A phenylalanine, the first of several along a helix near the start of the chain, is the most distinctive residue of this site on a plasmid stabilization protein from Pseudomonadota. The site is mostly helical, includes a short stretch of strand, and mixes hydrophobic residues with acidic ones.

Target sequence: MARIELAPEVFDDFDRFFDHIAQHDPGAAPERIGEILEAFKILTHSPLIGRPVQGGKRELVIGRATRGYVALYHYLAAIDTVFVLAVRSQREADFKRLP

The binder is a nanobody (VHH) that starts as: QVQLVESGGGLVQAGGSLRLSCAASGFPLFILATAWFRRAPGKEREFVAAIGRRTGKLFYTDSVKGRFTISRDHAKNTVSLQMNSLRPEDTAVYYCATVGLRRLRIYWGQGTRVTVSA

Co-folded model of the target and the binder:
């Protein structure tokens, strides 16, 4: 099964999600973050399941509609490791970090 | 194994104070936000307080604002809940929760019991 590693920038993404959710429903914020992390576990079994995007990366869609998230990741087959590079909410479709 | 351990619960008279502590073994608490929840007898678990990782922003449920203070200590890897002016309605088992990055899951402690007598 593939290992999952989170880039340091992903911590900032989760902080942004927490602060946003907690302003309106602080009790839900930890649960929502946990749901995103639970969803990453599909990548341990199916690292190629995400939609291919530019630069050899892939996107995993998590959840539904306006309450969903998208994880940008890279799978390195040589070390059987998934690197999660960024996470954004689907409401943030216009605020991409790169390239 | 990775565990969260709450401490500081007990029996106290109304108007008294208690300080709860949440300590993590096996990981730093301050990688993500930490929250306190409570469960009163016969009721569902409810949110009490939270502290954000990066900003240190504080969140409280309305019924505890002005009486409870959440804080963190990076050197001790702990998050605390100072509970003042306690009321019988605050009687519950108090749990801390945080996100564990290596296991990609939410960790819950086993809880510490707080009983506030009239």

That phenylalanine is target F11. Numbering is sequential along each chain and follows no antibody scheme. All structures and binding outcomes here are computed, and none is measured. Each trial makes a replacement in the baseline, the best binder so far, and is judged against it.

Trial 1: What does K57T in CDR2 do to the starting design?

Prediction: It is predicted to bind more weakly. The model cannot reliably place either version on the target, so contacts offer no explanation.

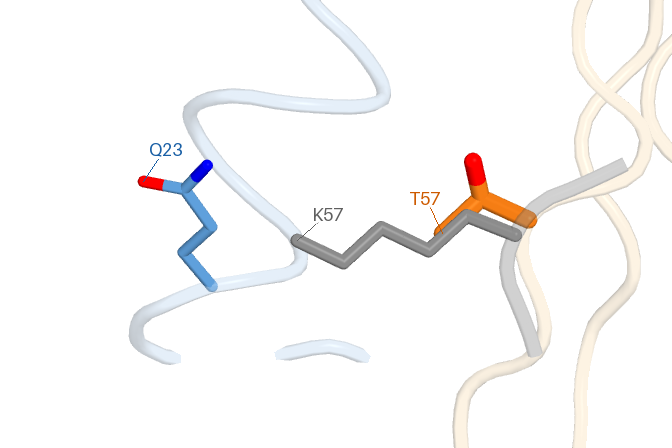
K57T is shown near target Q23, with the old side chain gray, the new one orange and target residues blue. In every panel, a dashed line is a polar contact in that particular model; the text goes by what most predictions agree on, which may be fewer bonds.

Trial 2: How does L104D in CDR3 fare?

Prediction: Predicted binding is reduced. A hydrophobic side chain becomes a charged one, but with neither version dependably docked, the cause is uncertain.

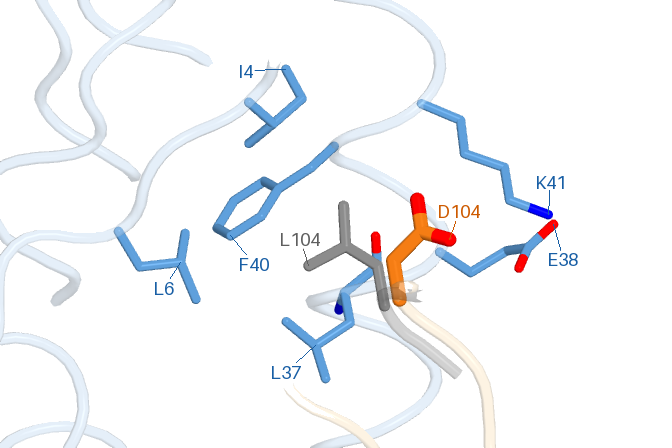
L104D is shown with target I4, L6, L37, E38, F40 and K41.

Trial 3: What follows from I106G in CDR3?

Prediction: The replacement is predicted to be deleterious. Glycine removes the side chain and loosens the backbone, though both complexes are too uncertain to show what matters.

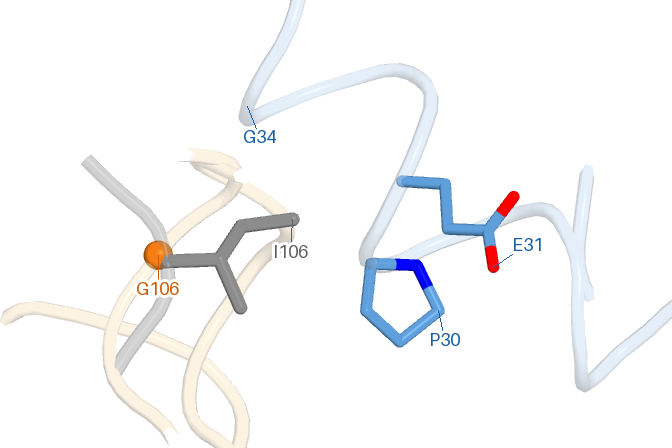
I106G is shown with target P30, E31 and G34.

Trial 4: What is the effect of G52K in CDR2?

Prediction: The design is predicted to bind far more tightly, and G52K enters the baseline. The nanobody now takes a well-defined position. Its lysine lies against target D15 and F18, hydrogen-bonds to the D15 backbone, and forms salt bridges with D15 and D19. A long hydrocarbon stem with a positive tip plausibly suits this aromatic ring flanked by acids.

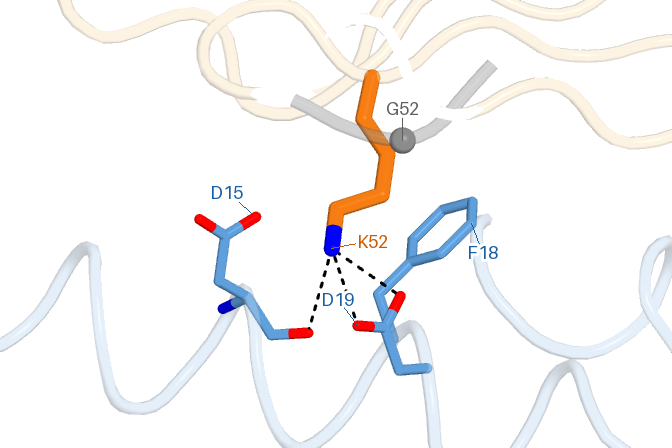
G52K is shown with target D15, F18 and D19.

Trial 5: How does R105K in CDR3 compare?

Prediction: Predicted binding is essentially unchanged, and R105 stays. Both side chains are positive, and both merely graze target L37.

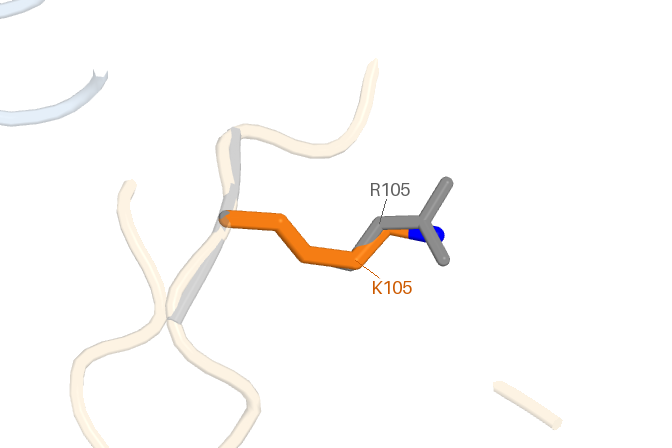
R105K is shown with no target residue close enough to draw.

Trial 6: What happens with L32H in CDR1?

Prediction: Predicted binding is weaker. Leucine nestles among target F11, F14, D15, F18 and I33. Histidine adds a hydrogen bond to D15 but loses F11. Elsewhere, binder I106 gains target P30, while binder L104 loses target F40. The hydrogen bond apparently does not repay putting a polar ring in a largely hydrophobic patch.

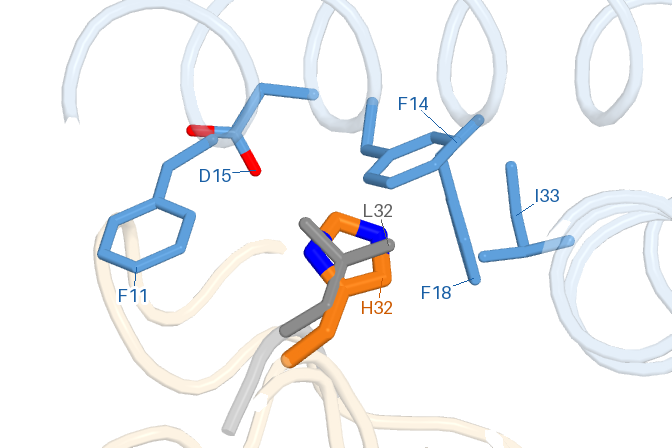
L32H is shown with target F11, F14, D15, F18 and I33.

Trial 7: What does K52F in CDR2 do?

Prediction: The design is far less likely to bind, by the model, and no longer has a reliable placement. Phenylalanine cannot reproduce lysine's salt bridges to target D15 and D19, which suggests that this position needs charge more than bulk.

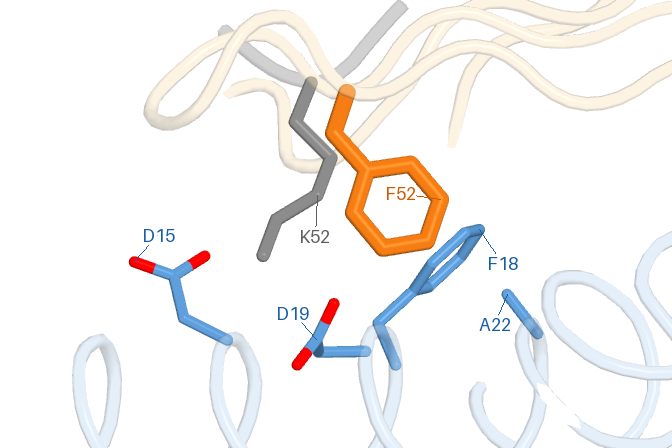
K52F is shown with target D15, F18, D19 and A22.

Trial 8: How does I31Y in CDR1 fare?

Prediction: It is predicted to be neutral and is not kept. Either residue only brushes target F11, so the larger ring seems to find nothing more to hold.

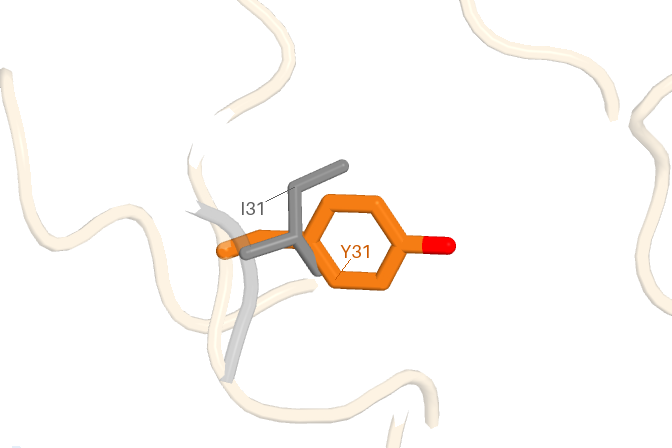
I31Y is shown with no target residue close enough to draw.

Trial 9: What follows from L104F in CDR3?

Prediction: Predicted binding is reduced. Leucine fits between target I4 and L6 on the strand and L37, F40 and K41 on a helix. Phenylalanine keeps all but K41, and its flat ring may fit this groove less well.

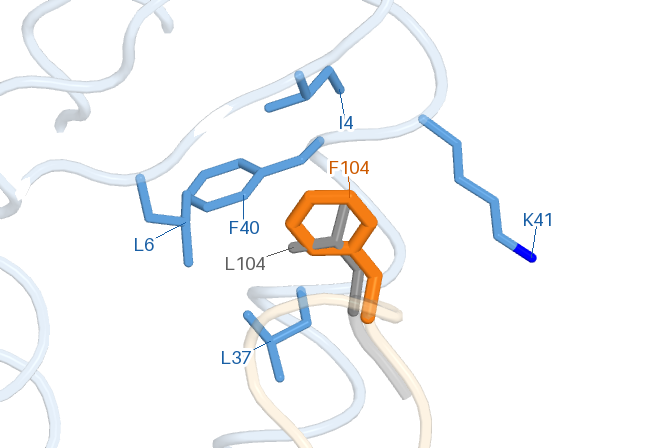
L104F is shown with target I4, L6, L37, F40 and K41.

Trial 10: What is the effect of R105Y in CDR3?

Prediction: The design is predicted to bind far more weakly. Arginine skims target L37, and tyrosine skims L37 and K41, which does not explain so large a drop. Since lysine is tolerated here, positive charge may matter near this acid-rich surface.

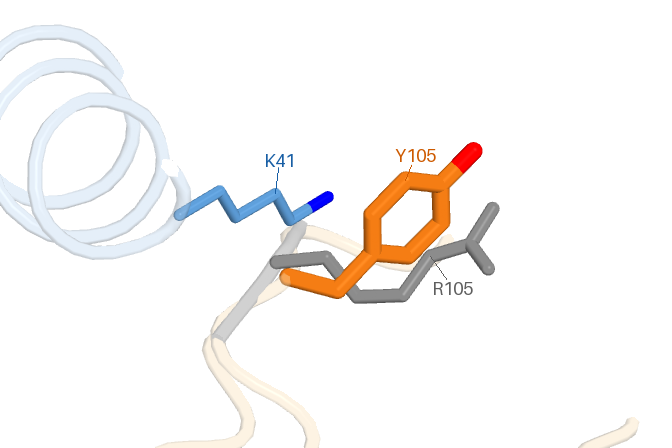
R105Y is shown with target K41.

Trial 11: How does L104I in CDR3 compare?

Prediction: Predicted binding is much weaker. Leucine's hold on target I4, L6, L37, F40 and K41 gives way to a complex the model cannot settle. Isoleucine is the same size but branches nearer the backbone, so shape is the likely cause.

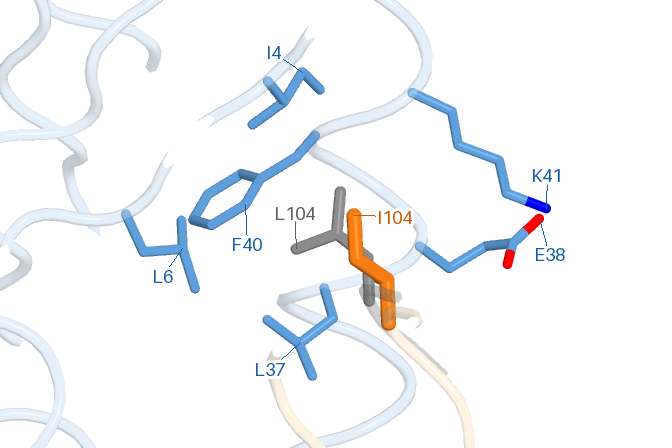
L104I is shown with target I4, L6, L37, E38, F40 and K41.

Trial 12: What happens with L101F in CDR3?

Prediction: It is predicted to be deleterious. Leucine rests against target F11, F14 and L37, and phenylalanine keeps these while also reaching L6. Contacts alone do not explain the loss, although crowding is possible.

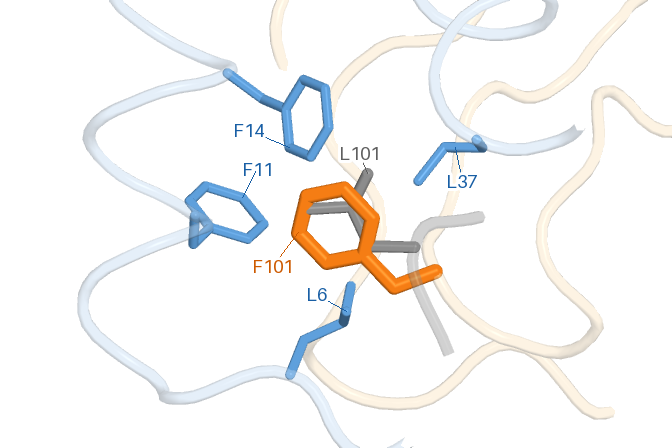
L101F is shown with target L6, F11, F14 and L37.

Trial 13: What does L101S do at the same position?

Prediction: Predicted binding is greatly reduced. Serine retains target F11 but loses F14 and L37. Binder L32 and R54 also lose target F11, and binder L104 loses target L6. The leucine therefore seems both to fill a hydrophobic space and to steady its neighbors.

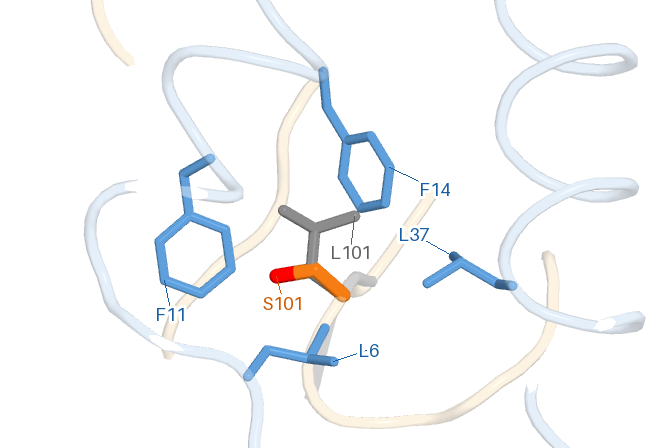
L101S is shown with target L6, F11, F14 and L37.

Trial 14: How does R54F in CDR2 fare?

Prediction: The design is less likely to bind, by the model. Arginine leans on target F11 and forms salt bridges with D12 and D15, whereas phenylalanine makes no lasting contact. Losing the charge pairing probably contributes.

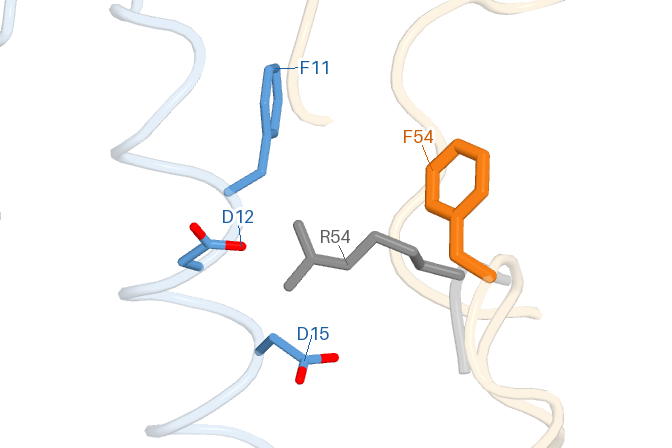
R54F is shown with target F11, D12 and D15.

Trial 15: What follows from I106L in CDR3?

Prediction: Predicted binding is stronger, and I106L joins G52K in the baseline. Isoleucine meets target G34, while leucine lies against P30 and E31, about a helical turn away. Moving the branch outward may let it cover more surface.

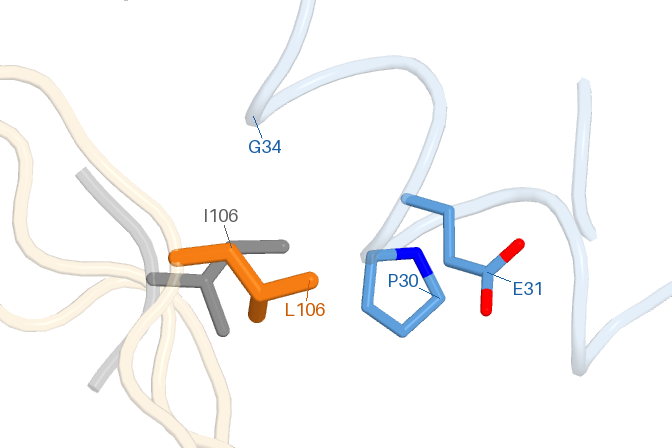
I106L is shown with target P30, E31 and G34.

Trial 16: What is the effect of R54K in CDR2?

Prediction: Predicted binding is about the same, so R54 remains. In this baseline, arginine contacts target F11 and forms a salt bridge with D12, and lysine does likewise. Either long, positive side chain appears to serve.

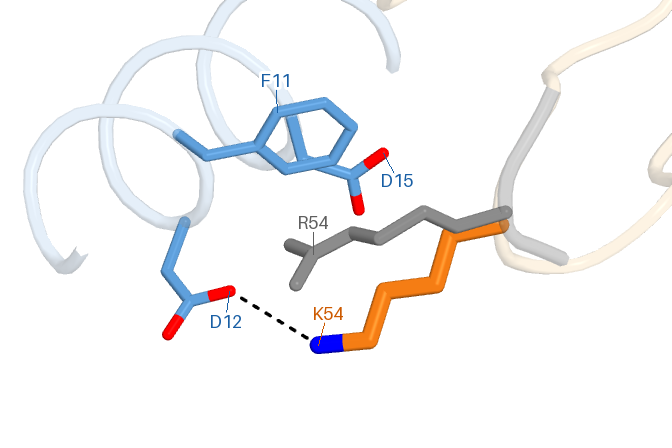
R54K is shown with target F11, D12 and D15.

Trial 17: What happens with R103L in CDR3?

Prediction: It is predicted to be beneficial and is carried into the baseline. Both residues make only glancing contact with target K41, but binder R105 now settles against target E38. The gain may be indirect, through a shifted loop or less repulsion from K41.

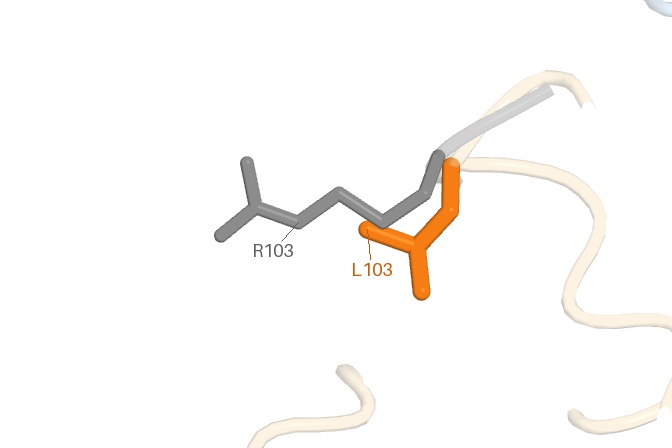
R103L is shown with no target residue close enough to draw.

Trial 18: How does L104I fare with binder L103 and L106 in place?

Prediction: The design is predicted to bind far more weakly, and L104 stays. Isoleucine keeps target I4 and L37 but loses F40 and K41. Binder V99 gains target I33, while binder R105 loses target E38. Branching next to the backbone again seems a poor match for the groove.

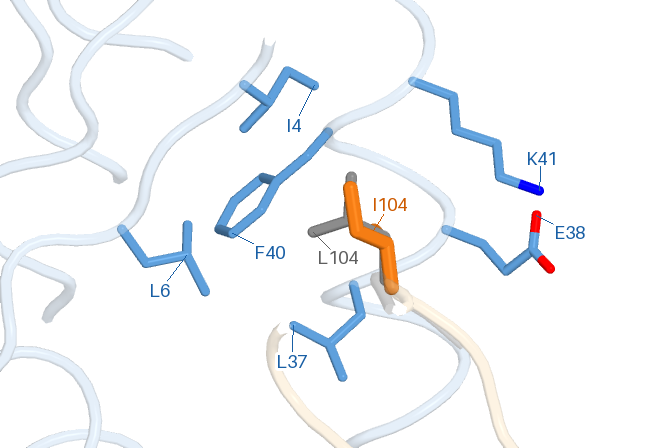
L104I is shown with target I4, L6, L37, E38, F40 and K41.

The best design overall carries G52K, R103L and I106L. It has a confidently modelled interface and is predicted to bind far more tightly than the starting nanobody.

Final sequence: QVQLVESGGGLVQAGGSLRLSCAASGFPLFILATAWFRRAPGKEREFVAAIKRRTGKLFYTDSVKGRFTISRDHAKNTVSLQMNSLRPEDTAVYYCATVGLRLLRLYWGQGTRVTVSA

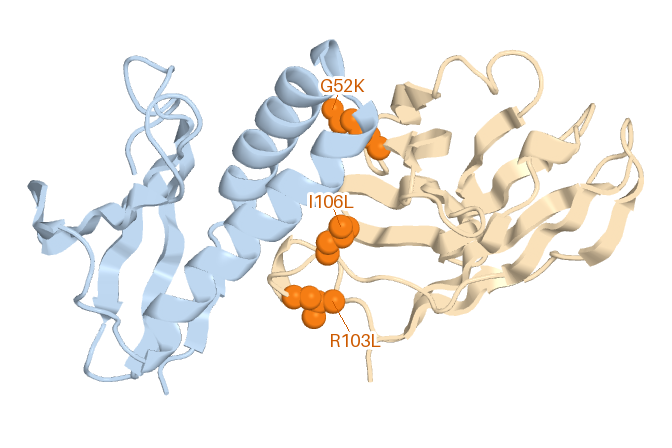
The final complex is shown with the target pale blue, the binder pale orange and side chains that differ from the start as orange spheres.

The predictions favor a binder that covers the target's hydrophobic face and meets the neighboring acids with positive charge. In CDR2, that means lysine at 52 for target D15, F18 and D19, and arginine or lysine at 54 for target F11 and D12.

Leucine is favored at binder 32 and 101 against the patch around target F11 and F14, at 104 in the groove between strand and helix, and at 106 beside target P30 and E31. At the edge, the model prefers leucine to arginine at binder 103 and accepts arginine or lysine at 105. Binder F30, A33, F59 and V99, with framework F37 and F47, complete the modelled interface, though no trial tests them.

The predictions argue against aromatic rings in place of the positive charges at binder 52, 54 and 105, against polar residues at 32, 101 and 104, and against glycine at 106. Hydrophobic replacements must also have a suitable shape: phenylalanine at 101 or 104 reduces predicted binding, and isoleucine at 104 reduces it greatly.